# Editing an antibody Fv against HapK

The target is the REDY-like protein HapK from Gammaproteobacteria.

Target sequence: MDSVIVLFNLKEGADPAEYQAWARSRDLVEVNRLPSVENFRVLRCVGLLGGTDAPPYQYAEVIDLNSMEKFGEDIQSDTVGQLAAEFGQFADSPIFIHCQDL

Starting Fv, numbered sequentially along each chain: VH: QVQLQQSGPRLVRPSQTLSLTCAISGDSISSRDYTWSWIRQSPSRGLEWLGRTGYITGWSNDYAVSVKSRITVNPDTSRNQFTLQLNSVTPEDTALYYCARASYKSHALDIWGQGTLVTVSS VL: QSALTQPASVSGSPGQSITISCTGTSSGDLGFQKISWYQQHPDKAPKVLLYETSKRPSGVSSRFSGSKSGNTASLTISGLQAEDQADYHCSSSWLMWGPVFGGGTKLTVL

Predicted structure:
Amino acid sequence: MDSVIVLFNLKEGADPAEYQAWARSRDLVEVNRLPSVENFRVLRCVGLLGGTDAPPYQYAEVIDLNSMEKFGEDIQSDTVGQLAAEFGQFADSPIFIHCQDL
Amino acid sequence: QVQLQQSGPRLVRPSQTLSLTCAISGDSISSRDYTWSWIRQSPSRGLEWLGRTGYITGWSNDYAVSVKSRITVNPDTSRNQFTLQLNSVTPEDTALYYCARASYKSHALDIWGQGTLVTVSS
Amino acid sequence: QSALTQPASVSGSPGQSITISCTGTSSGDLGFQKISWYQQHPDKAPKVLLYETSKRPSGVSSRFSGSKSGNTASLTISGLQAEDQADYHCSSSWLMWGPVFGGGTKLTVL
Repeated sequence: MDSVIVLFNLKEGADPAEYQAWARSRDLVEVNRLPSVENFRVLRCVGLLGGTDAPPYQYAEVIDLNSMEKFGEDIQSDTVGQLAAEFGQFADSPIFIHCQDL
Repeated sequence: QVQLQQSGPRLVRPSQTLSLTCAISGDSISSRDYTWSWIRQSPSRGLEWLGRTGYITGWSNDYAVSVKSRITVNPDTSRNQFTLQLNSVTPEDTALYYCARASYKSHALDIWGQGTLVTVSS
Repeated sequence: QSALTQPASVSGSPGQSITISCTGTSSGDLGFQKISWYQQHPDKAPKVLLYETSKRPSGVSSRFSGSKSGNTASLTISGLQAEDQADYHCSSSWLMWGPVFGGGTKLTVL
């Protein structure tokens, strides 16, 4: 199974409450509707286990895919394009990592 | 027909701020269909996207990691234009600078300004 | 993030077809990315030839076509003409992230 991990901080000046409301009402709803998406979670990073330092990223996304090829097609749509533009107003230089199950 | 007209100084001294203006005609800088970018071109680096401004759910900006600490792109809705400010320039910032419009759906840079060659030297 | 590799130069004779490649890194499957191609004549701004891999803007000749397979996008110019002599740039962009450009390819028409 393929997955995409997304790691990011919010842009300077972005309101965390506004981002979280948007994520619940738009991101989680729309991405989970994509045919290629098995499951999508947005995670707020709370802290490091075994330490007191802040985590390196404030948020993580986990996108589990039933088809990587179909995901490439799904994200070309106008709907995903709009969603990505909205996400980009909150996220500062997000990192997208393609992963596969061992 | 949409046109982008650039203006600004062509010689900037090291450590100063590079400032350029891009005036938009035939379209609105507040259009939700487009974003507005600065790109530069040099023989050593080719084309390099620097940053953009856009009005989608509100005004926001995105900047390339390589210049993020030094760059600002500002929209000016009253004059229908946007500016580039690049602080603390060095001779490595010598390049041909373009402004361009991008469709937020296709990401195509479909309208380009005429280009401004900016030289950074003593 | 992802680097794009293009050949530095290609050449062809009038009437021939040529292909210019644009290859992503091992971490970049171009299937996720929107690919554009730009033509740039000397002393001119780039002009978009293709977007979304293979779509032509109004006014761009059907002699220009594009494709993508695996980690490589391709621009094909059929019926090569003298005015096709120019630099050609590919770009890729992620969802909301700004474009990354290839190093460019100089096409010479002999």

Every structure here, and every gain, loss or lack of change in binding, comes from computation rather than measurement.

## Candidate 1: VL M96->A / W97->F

Together, VL M96->A / W97->F leave predicted binding about the same. The methionine lies against target A84, F87 and G88, whereas alanine only grazes A84 and G88. At VL 97, contact moves from target S93 to P94 and F96. The edits may offset each other, or each may matter little. The starting design remains the current lead.

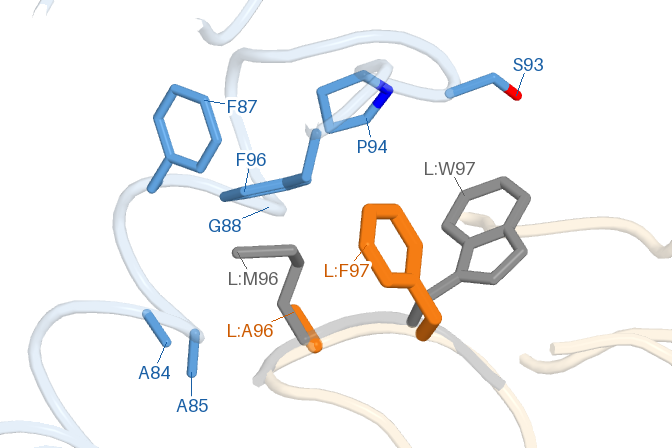
VL M96->A / W97->F near target A84, F87, G88, S93, P94 and F96, with old side chains gray, new ones orange and target residues blue. Throughout, dashed lines are the polar contacts of just the one model drawn; the text follows the consensus of the predictions, so the two can differ.

## Candidate 2: VH I56->L

VH I56->L is predicted to strengthen binding. Isoleucine at this CDR-H2 position meets target A85, while leucine also reaches E86 and Q89. Leucine branches farther from the backbone, which probably lets it spread along the target helix. Although VH Y104 loses its hydrogen bond to target Q82, this candidate becomes the current lead.

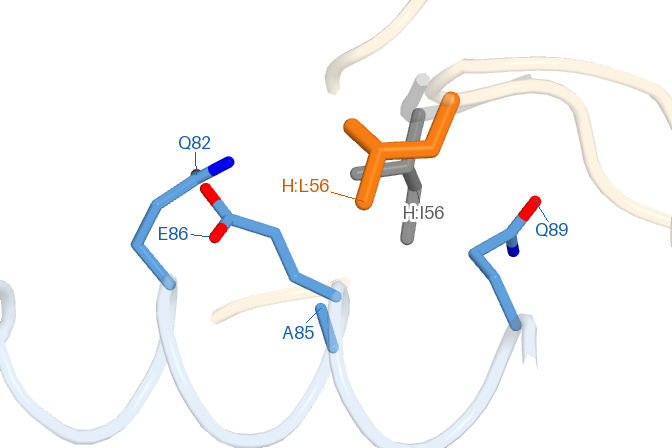
VH I56->L with target Q82, A85, E86 and Q89.

## Candidate 3: VL F32->I

The calculation is indifferent to VL F32->I. In CDR-L1, phenylalanine covers target M68, G72 and I75 along one helix face. Isoleucine keeps M68 and G72 but misses I75. Elsewhere, VL K34 meets target Q76 and VL M96 leaves target P94. A smaller hydrophobic group seems adequate, but the edit is not kept.

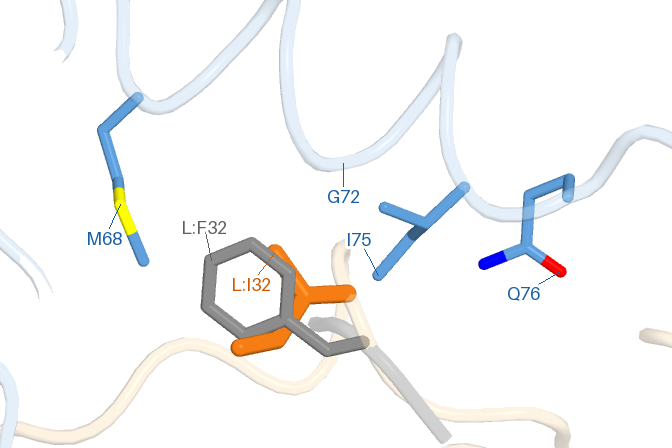
VL F32->I beside target M68, G72, I75 and Q76.

## Candidate 4: VL L95->I

With VL L95->I, the Fv is expected to bind about as well as the current lead. Both isomers rest against target A84 and F96 from CDR-L3, so this nonpolar patch appears to accept either branching pattern. Leucine stays.

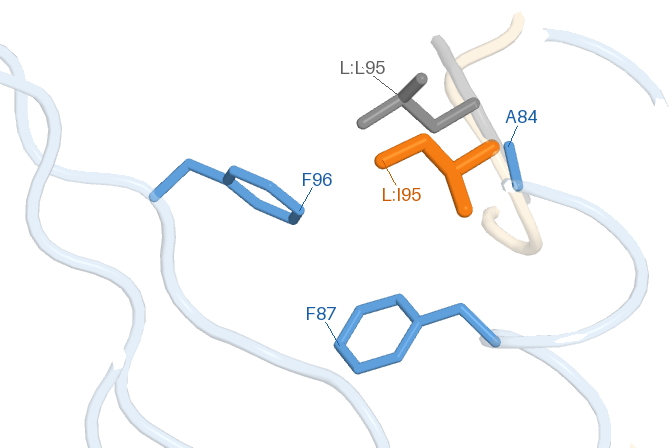
VL L95->I with target A84, F87 and F96.

## Candidate 5: VL W97->R

VL W97->R has no clear effect on predicted binding. In the current lead, the tryptophan sits against target P94 and F96. Arginine merely brushes P94, while VL M96 picks up contact with target F96 and may cover the loss. The edit is set aside.

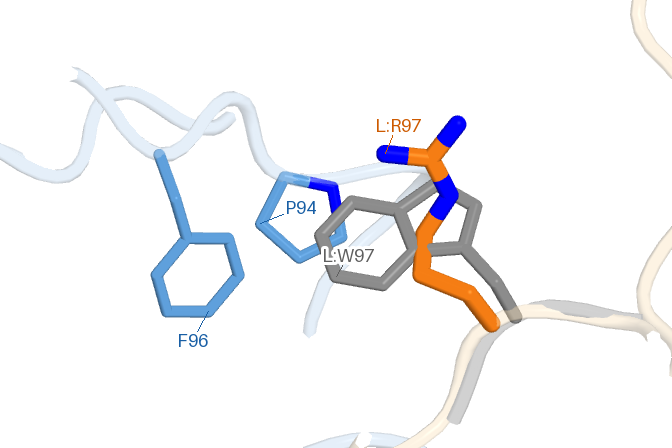
VL W97->R near target P94 and F96.

## Candidate 6: VL F32->M

VL F32->M gives a comparable predicted binder. The ring's contacts with target M68, G72 and I75 disappear, and methionine finds no lasting partner. Other residues may compensate: VL L30 meets target M68, VL Q33 meets target Q76, and VH K105 forms a salt bridge with target D78. The current lead is unchanged.

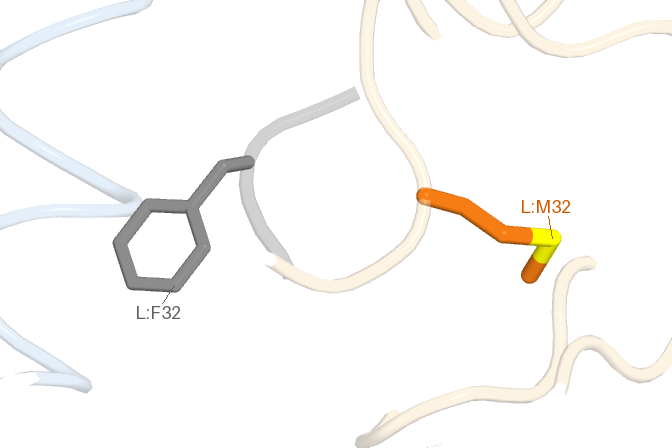
VL F32->M, with the old binder overlaid on the new pose and no target residue near enough to draw.

## Candidate 7: VH G58->A

VH G58->A is neither favored nor disfavored by the calculation. Glycine in this part of CDR-H2 only skims target Q89, whereas alanine makes a backbone hydrogen bond to it. VL M96 also gains contact with target F96. These additions bring no evident benefit, and the edit is not carried forward.

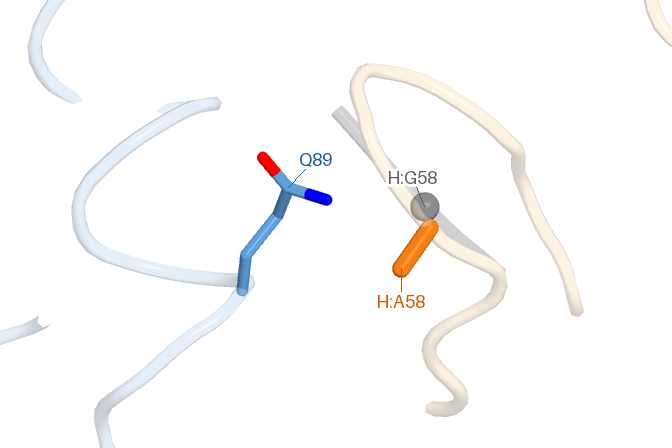
VH G58->A next to target Q89.

## Candidate 8: VL W94->K

VL W94->K is predicted to weaken binding. This CDR-L3 tryptophan lies against target I75 and F96, while lysine makes no sustained contact. VL W97 also shifts from target F96 to S93, and VL K34 gains a hydrogen bond to the backbone of target Q76. A flexible, charged side chain is probably a poor substitute for a ring on this nonpolar surface. The edit is dropped.

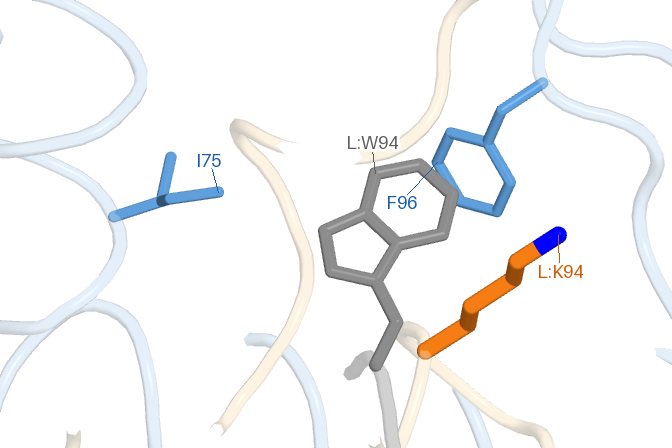
VL W94->K with target I75 and F96.

## Candidate 9: VH L56->G / VL F32->Y

Combining VH L56->G / VL F32->Y yields a poorer predicted binder. Glycine gives up leucine's contacts with target A85 and E86 and scarcely reaches Q89. Tyrosine keeps target M68 and G72 but loses I75.

New interactions appear elsewhere: a salt bridge from VH K105 to target D78, a backbone hydrogen bond from VL G31 to target Q76, and contact between VL M96 and target F96. Removing the leucine side chain is a plausible cause of the decline, though this pair cannot separate the edits. Neither is kept.

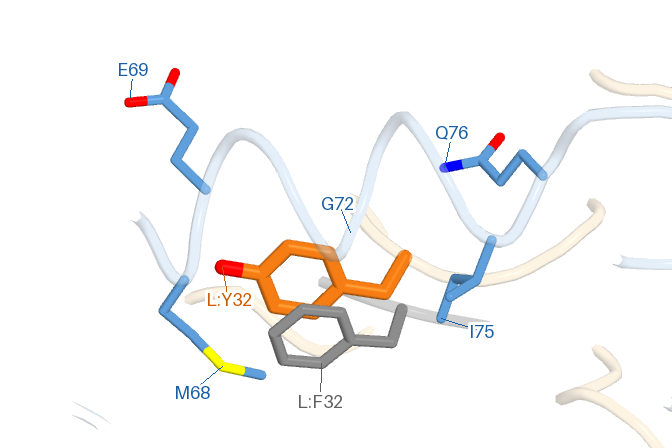
VL F32->Y with target M68, E69, G72, I75 and Q76.

## Candidate 10: VL W94->F

The calculation favors VL W94->F. Tryptophan touches target I75 and F96; phenylalanine retains F96, while neighboring VL L95 takes up I75. VL K34 also meets target Q76. On the other hand, VL M96 leaves target P94, VL W97 leaves target F96, and VL E52 approaches the like charge of target D78.

These mixed changes offer no simple explanation, but a smaller ring may let the loop settle better while preserving the nonpolar character that lysine lacks. This candidate becomes the current lead.

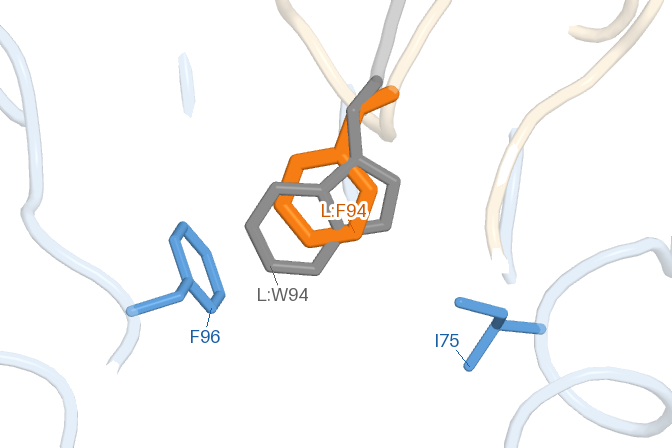
VL W94->F beside target I75 and F96.

## Candidate 11: VH R32->E

Predicted binding holds steady with VH R32->E. Neither side chain at this CDR-H1 position engages the target consistently, which probably explains why even a charge reversal matters so little. Arginine stays.

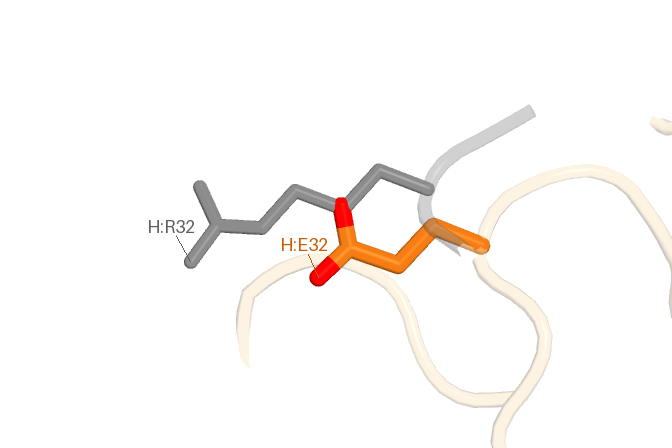
VH R32->E, with no target residue close enough to show.

## Candidate 12: VH T57->S

VH T57->S is neutral in the calculation. Threonine hydrogen-bonds to target Q89 through both backbone and side chain, while serine makes only glancing contact despite keeping a hydroxyl. Those bonds apparently add little, perhaps because water can replace them. The edit is not adopted.

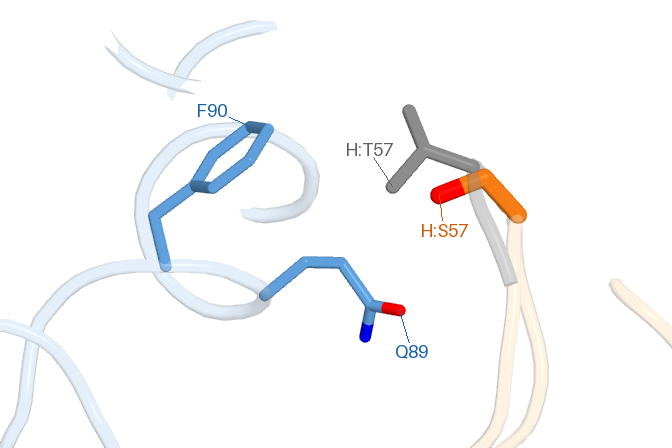
VH T57->S near target Q89 and F90.

## Candidate 13: VL F32->D

The Fv carrying VL F32->D is expected to be a weaker binder. Where phenylalanine covers target M68, G72 and I75, aspartate only skirts these residues and Q76. VL F94 gains target I75, and VL W97 moves from target S93 to F96.

Because methionine loses the ring's contacts without a penalty, lost packing alone is an unlikely explanation. More probably, a negative charge is costly beside this largely nonpolar face, close to target E69. Phenylalanine is retained.

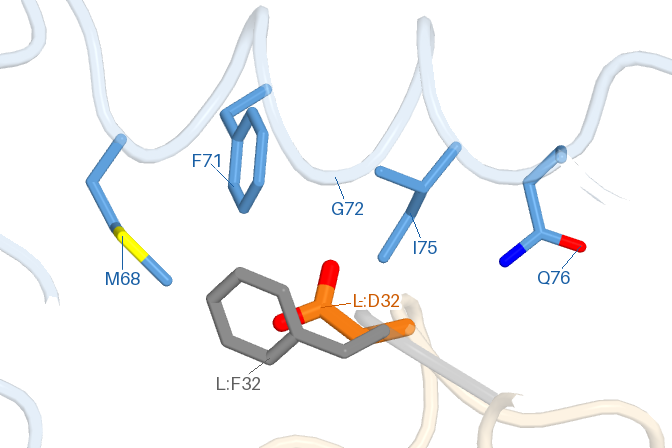
VL F32->D with target M68, F71, G72, I75 and Q76.

## Candidate 14: VH G58->K

VH G58->K makes a better predicted binder. In the current lead, glycine has a backbone hydrogen bond to target Q89. Lysine instead forms a salt bridge with target E18, and VL M96 regains target P94. Since alanine here is neutral, the benefit likely comes from lysine's reach and positive charge. This candidate is now the current lead.

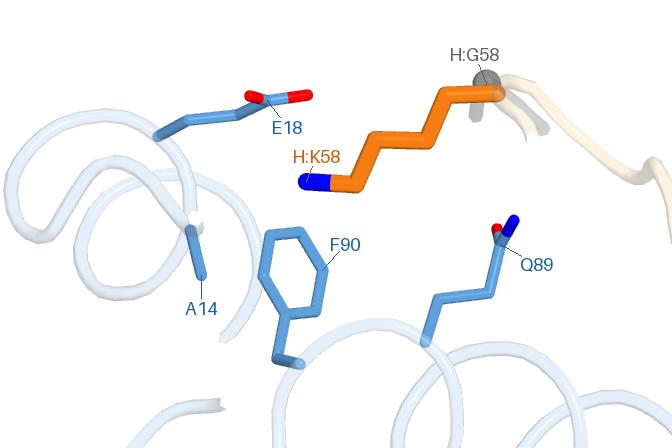
VH G58->K with target A14, E18, Q89 and F90.

## Candidate 15: VL G31->I

VL G31->I is favored by the calculation. Glycine's backbone hydrogen bond to target Q76 gives way to light contacts with M68, E69, G72 and Q76, while VH K105 comes against target Q82. Such faint contacts do not clearly explain the result, though a branched residue may steady CDR-L1. The edit joins the current lead.

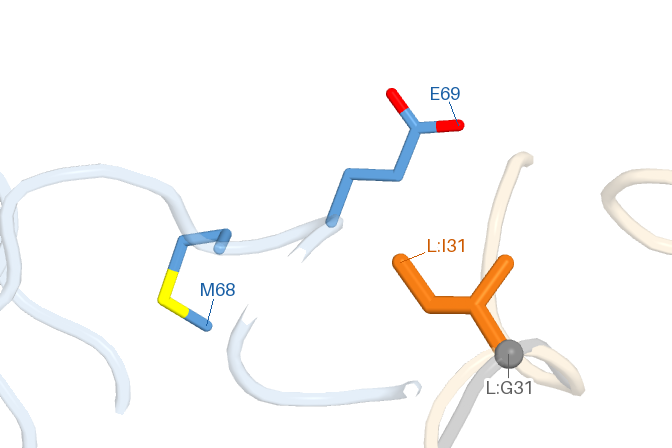
VL G31->I near target M68 and E69.

## Candidate 16: VH T57->H / VL W97->L

With VH T57->H / VL W97->L, the Fv is expected to be a stronger binder. Histidine gives up threonine's hydrogen bonds to target Q89 and only brushes it. The tryptophan contacts target S93 and P94 and hydrogen-bonds to the P94 backbone, whereas leucine nestles against P94 and F96. VH S60 gains a hydrogen bond to target Q89, and VL F32 a backbone hydrogen bond to target Q76.

Leucine plausibly suits its nonpolar neighbors, but neither edit is tested alone, so the gain belongs to the pair. Both enter the current lead.

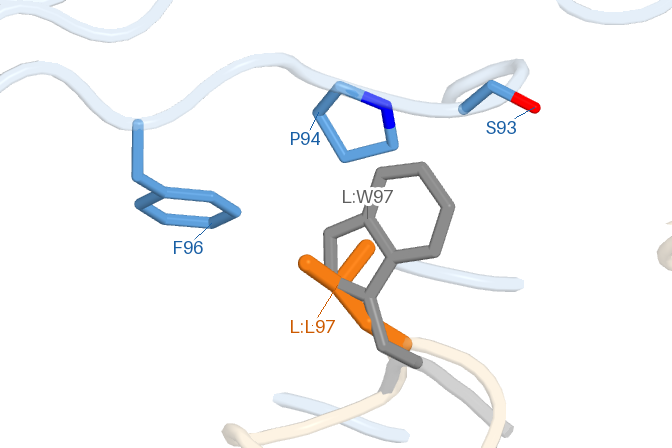
VL W97->L beside target S93, P94 and F96.

## Candidate 17: VL F32->Y

On its own, VL F32->Y leaves predicted binding essentially level. Phenylalanine now contacts target M68, F71, G72 and I75, with a backbone hydrogen bond to Q76. Tyrosine keeps only M68 and G72, so the contacts do not explain the tolerance. The result points to VH L56->G as the likelier liability in candidate 9, although the surrounding sequence differs. Tyrosine is not kept.

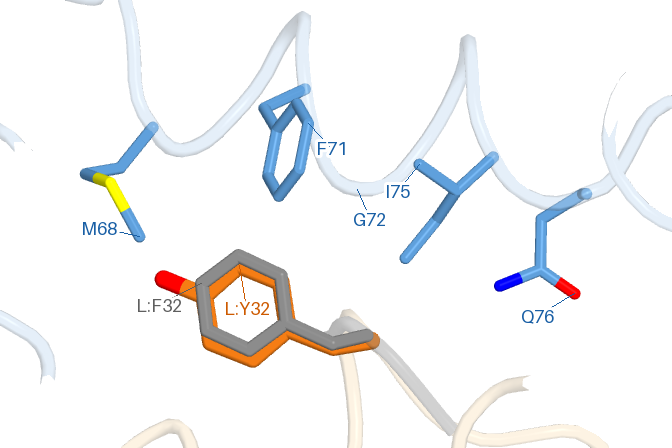
VL F32->Y with target M68, F71, G72, I75 and Q76.

## The final design

Candidate 16 is the best overall, carrying VH I56->L / T57->H / G58->K and VL G31->I / W94->F / W97->L. It is a far better predicted binder than the starting Fv, and its interface is modelled with confidence.

Final sequence: VH: QVQLQQSGPRLVRPSQTLSLTCAISGDSISSRDYTWSWIRQSPSRGLEWLGRTGYLHKWSNDYAVSVKSRITVNPDTSRNQFTLQLNSVTPEDTALYYCARASYKSHALDIWGQGTLVTVSS VL: QSALTQPASVSGSPGQSITISCTGTSSGDLIFQKISWYQQHPDKAPKVLLYETSKRPSGVSSRFSGSKSGNTASLTISGLQAEDQADYHCSSSFLMLGPVFGGGTKLTVL

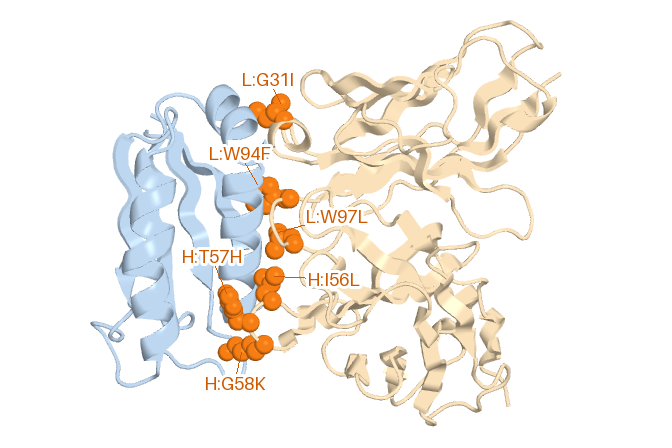
The final complex, with HapK pale blue, the Fv pale orange and side chains that differ from the start as orange spheres.

## What HapK wants from a binder

The predictions favor a hydrophobic CDR-L3. VL F94, L95, M96 and L97 together cover target I75, A84, F87, G88, P94 and F96. VL 94 is the most discriminating, with phenylalanine preferred to tryptophan, while VL 95 to 97 tolerate the alternatives tried. In CDR-L1, isoleucine is favored over glycine at VL 31. VL F32 lies along the target helix from M68 to Q76, though isoleucine, methionine and tyrosine serve about equally.

On VH, the calculation favors leucine at 56 against target A85, E86 and Q89, and a long, positive side chain at 58. The latter's salt bridge to target E18 is not among the final model's steady contacts, so that explanation remains tentative. Histidine at VH 57 is supported only alongside VL L97.

Unedited residues complete the interface: VH S60 hydrogen-bonds to target Q89, VH N61 and D62 engage target K11, and VH K68 pairs with target D92. VH Y104, VH K105 and VL K34 rest against target A85, D78 and Q76, respectively.

The predictions argue against charge at the nonpolar contacts of VL 94 and VL 32, specifically lysine at the former and aspartate at the latter, and probably against removing the side chain at VH 56.